The target is a ubiquitin-like domain-containing protein from sordariomyceta.

Target sequence: MLIKVRTLTGKEIELDVEADNKIERVKEKVEEKEGIPPVQQRLIYGGKQMADDKLVQDYDLEPGATLHLVLALRGGI

Starting nanobody, numbered sequentially along the chain: ELQLVESGGGLVQAGGSLTVSCAASGFISNVLVQGWSRQAPGKERELVAAIFDDGSIDYADTVKGRFTISRDNAKNTLYLQMNSLKPEDTAMYYCAKLIFRRGRSYDYWGQGTQVTVSG

Folding the sequences together gives this model.
Amino acid sequence: MLIKVRTLTGKEIELDVEADNKIERVKEKVEEKEGIPPVQQRLIYGGKQMADDKLVQDYDLEPGATLHLVLALRGGI
Amino acid sequence: ELQLVESGGGLVQAGGSLTVSCAASGFISNVLVQGWSRQAPGKERELVAAIFDDGSIDYADTVKGRFTISRDNAKNTLYLQMNSLKPEDTAMYYCAKLIFRRGRSYDYWGQGTQVTVSG
């Protein structure tokens, strides 16, 4: 299914994800397009940060859903 | 409709300090994250600092130890205190907020405030 990932800098990318993908895998797909390591990514959907070991289906994503990406900046925790 | 307005930018000497503010007007609820981005001429916009609803704070490595993000929820205002400013900090500074409303997330930005650091 196609979803959108939108940043706080106004950039938007599309990802093709499967319901059984872990959120960790979704972050890897972002890395493939943007070069940002998954450990630096915070994905937000449904009013909460998404957990790496959960599945896409655990968040009830629909086709065309928008996730927000906020970068945990280099060297920050 | 939520509107964000930045202010406090200006010209400052290298090594100086400046505080920029972001005032919000309109409806605000459930702020998930709010922060500052900047764009220097000819460069892409970059996130500078963010504060999350759980109180955690992230800074870009280039500003860590020099910049402090803070908020005043009673005034619906976000601040960025910038110390030890360098010419490389010259940019348009934008505030942004991610709001959760009616089961959806919405992102808002202001028009920006210019910060110019001269050596």

All the structures here are modelled, so every effect on binding is a prediction rather than a measurement.

Our first round changes the binder's serine 56 to glycine in CDR2, where Ser56 hydrogen-bonds to the target's Arg42. The variant scores about level with the reference, our best design so far, which for now is the starting nanobody. Gly56 makes no lasting contact, suggesting that this hydrogen bond contributes little. We keep serine.

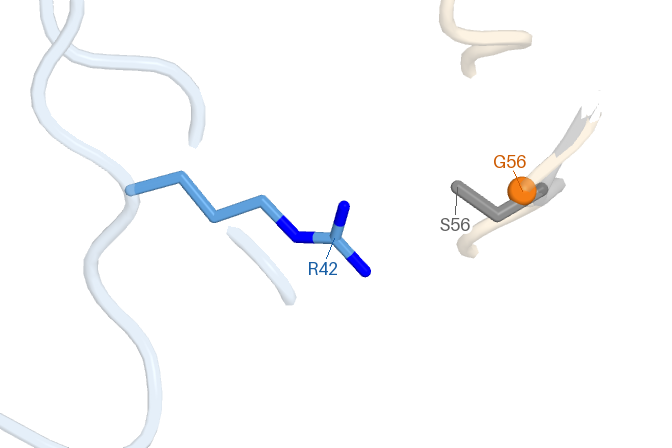
Serine 56 to glycine beside target Arg42, with the old side chain in gray, the new residue in orange and the target's residues in blue. Throughout, dashed lines are the polar contacts of just the one model drawn; the text goes by what most predictions agree on, which may be fewer bonds.

Round two takes tyrosine 59 to asparagine, also in CDR2. Tyr59 only grazes the target's Leu73. Predicted binding is essentially unchanged. Asn59 brushes the same leucine, so the position probably lies too far toward the edge for its ring to matter. Tyrosine stays.

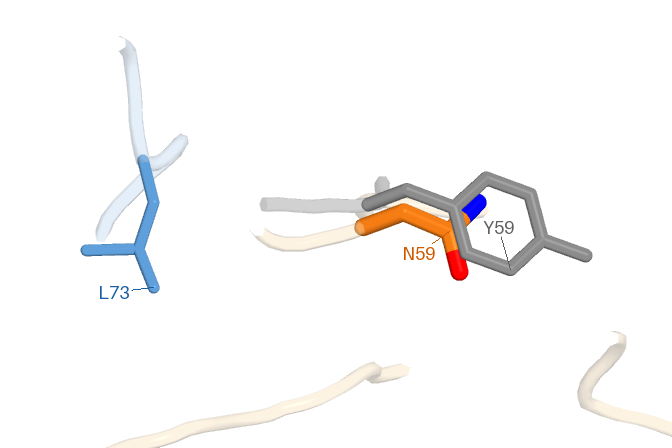
Tyrosine 59 to asparagine, near target Leu73.

Round three combines phenylalanine 52 to alanine and tyrosine 59 to glutamate in CDR2 with serine 105 to histidine in CDR3. Phe52 rests against the target's Arg42 and Val70, while Tyr59 skims target Leu73 and Ser105 skims target Gly47 and His68. Together they score about the same as the reference, and none is kept.

Ala52 hardly reaches Arg42, and Glu59 remains marginal. His105, though, lies against the target's Tyr45 and His68 and hydrogen-bonds to the backbone of its Gly46 and Gly47. A gain in one loop may offset a loss in the other, but this round cannot separate them.

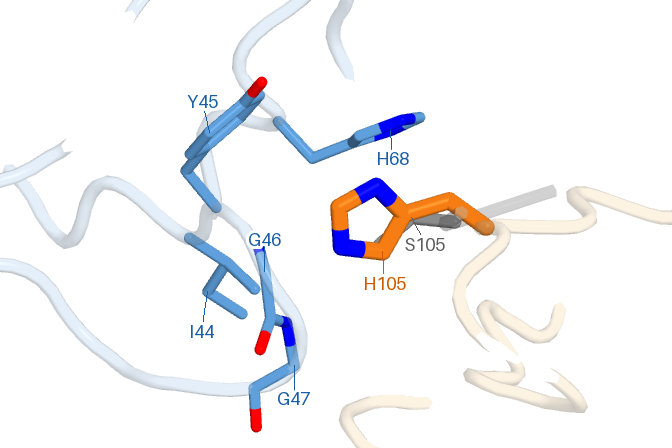
Serine 105 to histidine, with target Tyr45, Gly46, Gly47 and His68.

In round four we change phenylalanine 100 to tyrosine. This CDR3 ring covers the target's Gly46 and Gly47. The variant is expected to bind about as well as the reference. Tyr100 covers the same glycines, whose lack of side chains lets a flat ring approach the backbone. The hydroxyl seems to add nothing, and Phe100 remains.

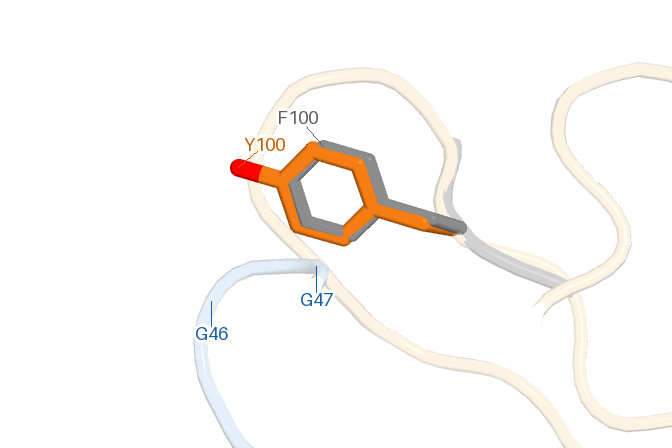
Phenylalanine 100 to tyrosine, beside target Gly46 and Gly47.

Round five is leucine 98 to alanine in CDR3, where Leu98 sits against the target's Ile44 and His68. This replacement is predicted to impair binding. The variant cannot be placed reliably on the target, so we have no new contacts to read. Alanine is plausibly too short to cover the hydrophobic Ile44, and we keep leucine.

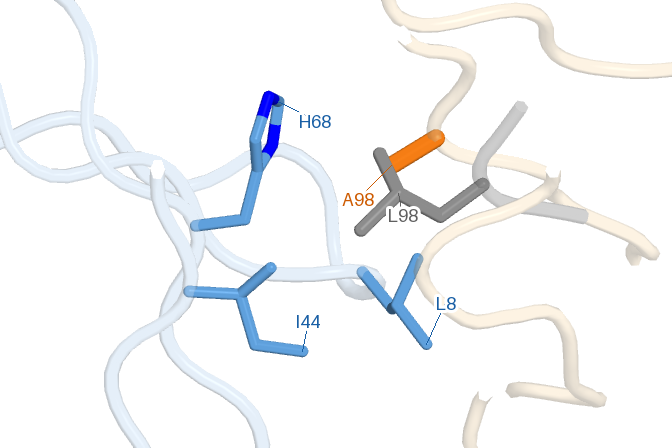
Leucine 98 to alanine, with target Leu8, Ile44 and His68.

Round six changes aspartate 58 to asparagine. In CDR2, Asp58 forms a salt bridge with the target's Arg42 and leans on its Ala72. We see no appreciable change in predicted binding. Asn58 holds the Ala72 contact but gives up the salt bridge, which therefore looks dispensable, perhaps because pairing charges barely repays the cost of taking them out of water. The reference stands.

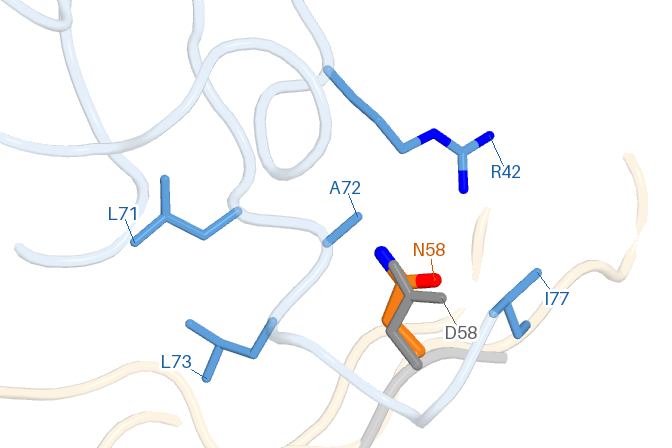
Aspartate 58 to asparagine, near target Arg42, Leu71, Ala72 and Leu73.

Round seven tries leucine 98 to threonine, again at the residue facing target Ile44 and His68. The variant scores below the reference, and its placement is uncertain. Threonine is shorter and more polar than leucine. Taken with alanine, it suggests that this spot needs nonpolar bulk with enough reach. Leu98 stays.

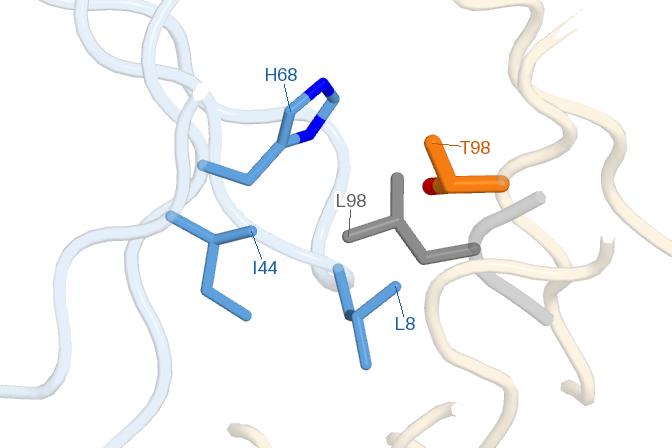
Leucine 98 to threonine, with target Leu8, Ile44 and His68.

For round eight we take serine 105 to aspartate. The binder's Ser105 makes only glancing contact with target Gly47 and His68. The replacement is predicted to improve binding, and this design becomes the reference.

Asp105 settles against the target's Tyr45, Gly46 and His68 and hydrogen-bonds to the backbone of Gly46 and Gly47. A carboxylate is a good acceptor for backbone NH groups, so it probably anchors CDR3 to a target loop that serine scarcely reaches.

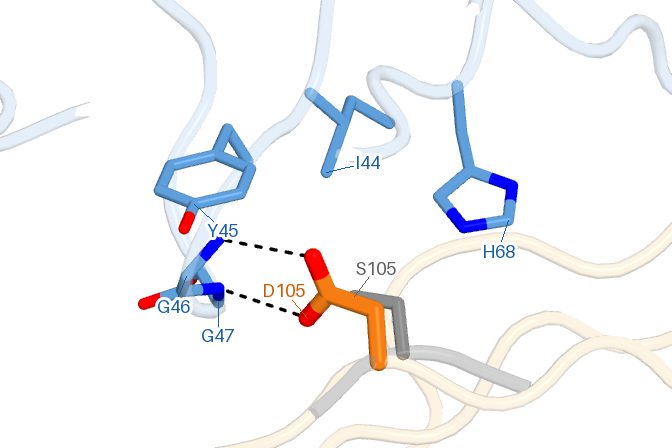
Serine 105 to aspartate, with target Tyr45, Gly46, Gly47 and His68.

Round nine changes that aspartate 105 to asparagine, starting from those same contacts with the target's glycine loop, Tyr45 and His68. The result is expected to be a weaker binder. Asn105 hydrogen-bonds to the backbone of target Ile44 and Gly47, but the close packing is gone. Farther away, binder Leu47 loses target Leu8, and binder Asp58 loses target Ala72. Exchanging an acceptor oxygen for a donor group may rearrange the bonds and shift the whole nanobody. We retain Asp105.

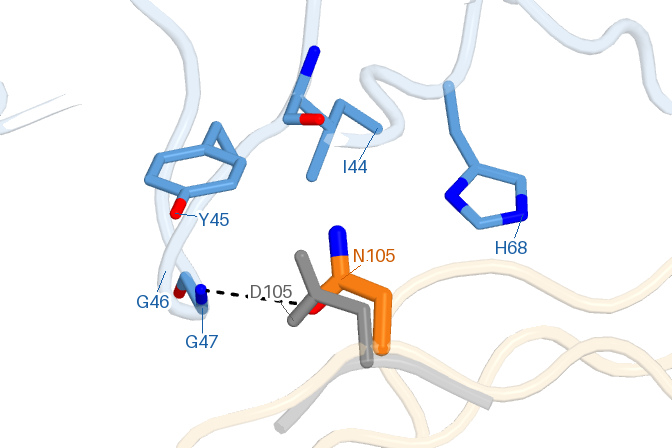
Aspartate 105 to asparagine, with target Ile44, Tyr45, Gly46, Gly47 and His68.

Round ten is phenylalanine 52 to histidine, at the CDR2 ring lying on target Arg42 and Val70. It scores above the reference and is carried forward. His52 preserves both contacts and adds a hydrogen bond to Arg42. The likely advantage is that a polar ring suits a mixed surface, covering the valine while offering the arginine an acceptor.

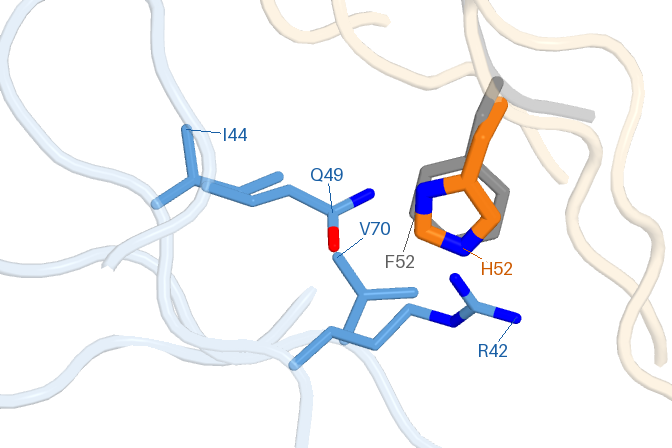
Phenylalanine 52 to histidine, among target Arg42, Ile44, Gln49 and Val70.

In round eleven we change phenylalanine 100 to aspartate, where the binder's ring covers target Gly46 and Gly47. This is predicted to impair binding severely. Asp100 touches only Gly47, and the binder's Asp105 no longer rests on target His68. Since tyrosine is tolerated, losing the broad aromatic face is a likely cause, and repulsion from Asp105 could add to it. Phe100 stays.

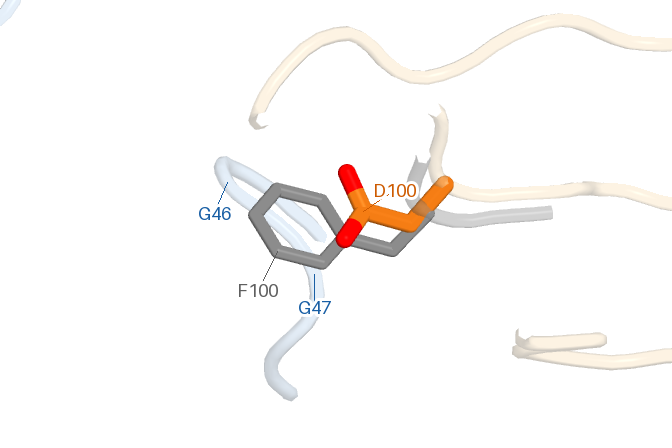
Phenylalanine 100 to aspartate, beside target Gly46 and Gly47.

Round twelve takes isoleucine 57 to leucine, at a CDR2 position with no persistent target contact. The two designs score about alike. Leu57 finds no partner either, as we might expect of a conservative swap out of the target's reach, and we leave the reference as it is.

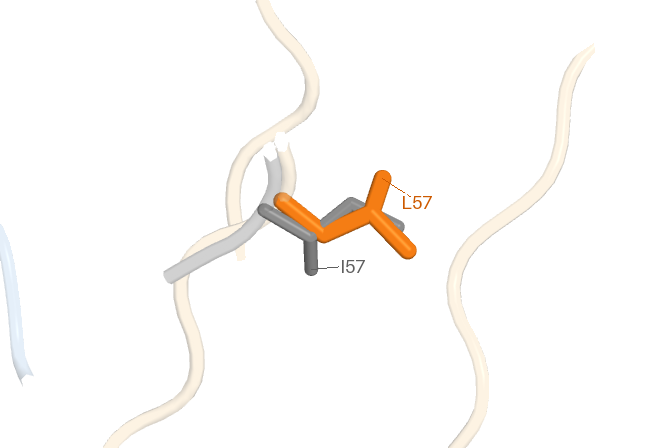
Isoleucine 57 to leucine, with no target residue near enough to draw.

Round thirteen brings together valine 33 to leucine, aspartate 58 to alanine and leucine 98 to lysine. Val33, in CDR1, now contacts the target's Leu8, Ile44 and Val70. Asp58 pairs with target Arg42 and touches Ala72, and Leu98 meets target Ile44 and His68. The combination is expected to be a much weaker binder, and we drop it.

No dependable binding arrangement emerges. A lysine charge against Ile44 is a reasonable suspect, given the other replacements of Leu98, but we cannot assign the loss to any one change.

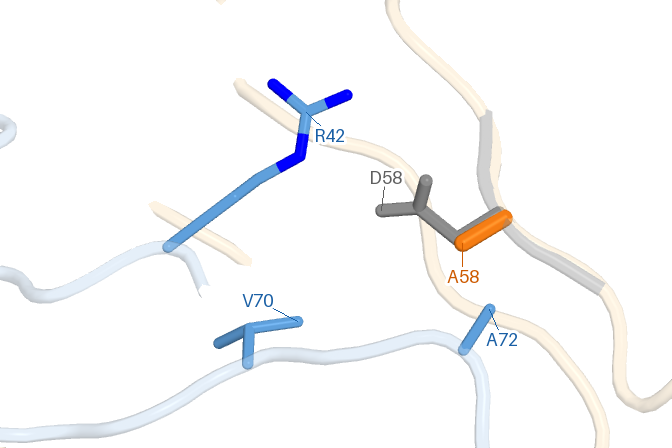
Aspartate 58 to alanine, overlaid on the earlier design's pose, with target Arg42, Val70 and Ala72.

Round fourteen changes leucine 32 to tyrosine, aspartate 58 to serine and aspartate 107 to arginine. Leu32 in CDR1 touches target Gly47, and Asp58 still meets target Arg42 and Ala72. Asp107 in CDR3 forms a salt bridge with the target's Arg6 and lies against its His68. The variant scores far below the reference and is set aside.

Its position on the target is too uncertain to give contacts. Reversing the charge opposite Arg6 could turn attraction into repulsion, although the bulkier Tyr32 or the smaller Ser58 may also contribute.

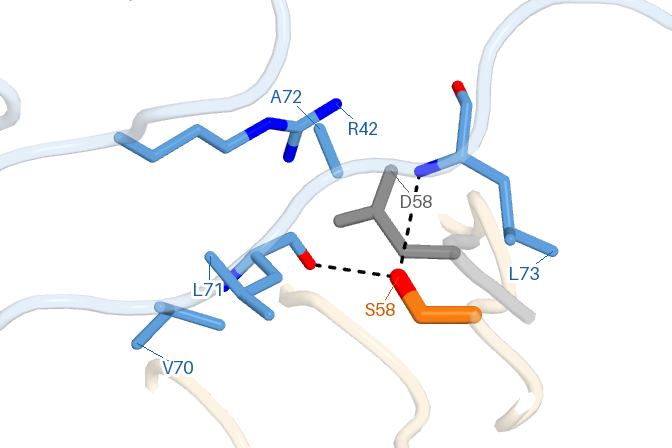
Aspartate 58 to serine, near target Arg42 and Val70 through Leu73.

Round fifteen is valine 33 to lysine alone. The binder's Val33 nestles among target Leu8, Ile44 and Val70. The replacement is predicted to impair binding greatly, and the modelled complex has no trustworthy arrangement. Those target side chains are all hydrocarbon, so a long, charged lysine probably finds neither room nor a partner for its charge. We keep valine.

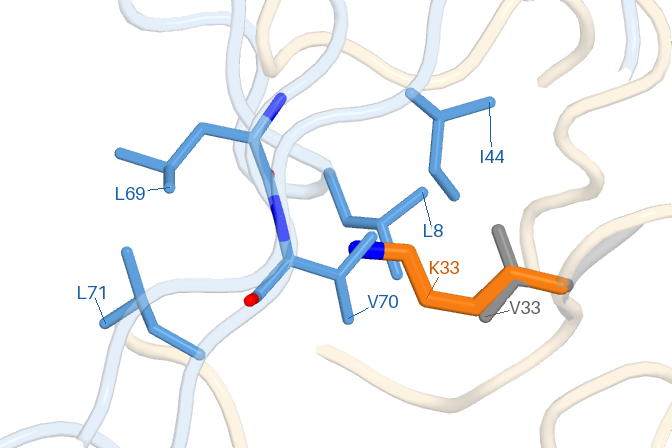
Valine 33 to lysine, overlaid on the earlier design's pose, with target Leu8, Ile44 and Val70.

Round sixteen combines glutamine 34 to methionine in CDR1 with isoleucine 57 to leucine and aspartate 58 to tyrosine in CDR2. Gln34 and Ile57 have no stable target contacts, while Asp58 has its salt bridge to target Arg42 and its contact with Ala72. This design is expected to be a stronger binder, and all three replacements enter the reference.

Tyr58 lies against the target's Leu71 and Leu73, and the backbone of Leu57 hydrogen-bonds to that of Leu73. The binder's His52 gains a hydrogen bond to the backbone of target Leu71 and a contact with Ala72, while binder Asp54 takes over the salt bridge to Arg42. CDR2 seems to fit more closely along the target's tail, with an aromatic ring suiting its leucines. Still, no single replacement earns the credit. Leu57 alone makes no predicted difference, Tyr58 is not tested alone, and the contacts explain no role for Met34, which has no steady partner on the target.

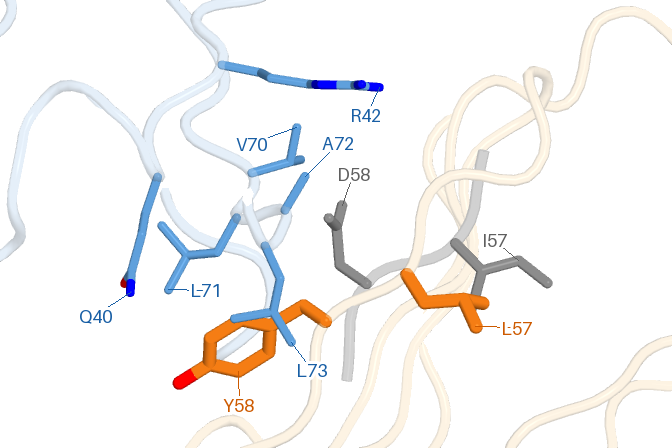
Aspartate 58 to tyrosine and isoleucine 57 to leucine, with target Arg42, Leu71, Ala72 and Leu73.

Round seventeen takes tyrosine 58 to valine, phenylalanine 100 to tyrosine and aspartate 105 to histidine. Tyr58 contacts target Leu71 and Leu73, and Phe100 covers target Gly46 and Gly47. Asp105 bonds to the backbone of those glycines and touches target His68. The variant scores far below the reference, which we keep.

We get no reliable view of the new contacts. Tyr100 is tolerated alone and His105 in another combination, but both of those comparisons are against a design with Ser105. Here, giving up Asp105 and the Tyr58 ring together may loosen both CDR3 and CDR2.

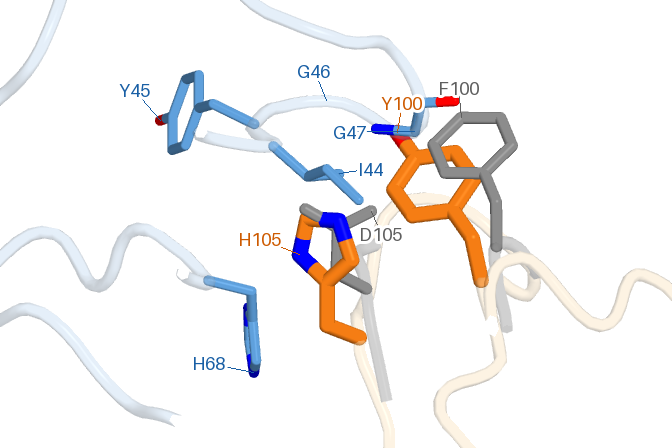
Aspartate 105 to histidine and phenylalanine 100 to tyrosine, with target Tyr45, Gly46, Gly47 and His68.

The best design overall is the one from round sixteen. It carries glutamine 34 to methionine, phenylalanine 52 to histidine, isoleucine 57 to leucine, aspartate 58 to tyrosine and serine 105 to aspartate. It is expected to be a much stronger binder than the starting nanobody, with moderate confidence in the modelled interface.

Final sequence: ELQLVESGGGLVQAGGSLTVSCAASGFISNVLVMGWSRQAPGKERELVAAIHDDGSLYYADTVKGRFTISRDNAKNTLYLQMNSLKPEDTAMYYCAKLIFRRGRDYDYWGQGTQVTVSG

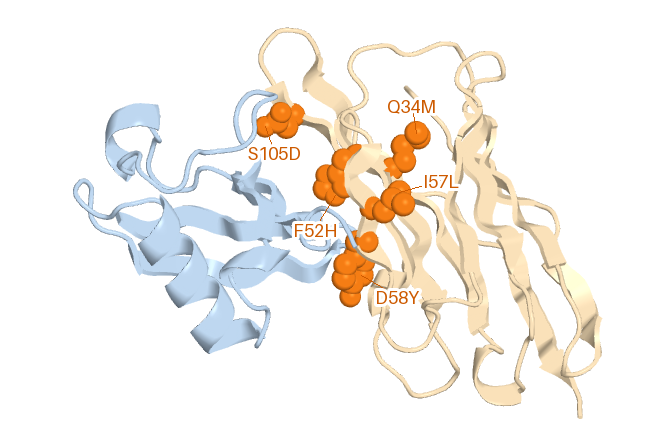
The whole final complex, with the target in pale blue, the binder in pale orange and the side chains that differ from the start as orange spheres.

So what does this target want from a binder? On its hydrophobic patch of Leu8, Ile44 and Val70, the predictions favor aliphatic side chains, the binder's Val33 and Leu98, with framework Leu47 and Trp109 also meeting Leu8. At the target's Gly46 and Gly47, they favor an aromatic ring at binder position 100 and an aspartate at 105 to accept backbone hydrogen bonds.

Beside target Arg42 and Val70, the preferred residue at binder position 52 is histidine, which both packs and hydrogen-bonds. Along the target's Leu71 to Leu73, the predictions favor the binder's Tyr58 as part of a set with Leu57 and Met34. Binder positions 56 and 59 appear more forgiving.

The predictions argue against lysine at binder position 33, a short or polar residue at 98, aspartate at 100 and asparagine at 105. With less certainty, since the change is never tested alone, they also argue against reversing the charge of the binder's Asp107 opposite the target's Arg6.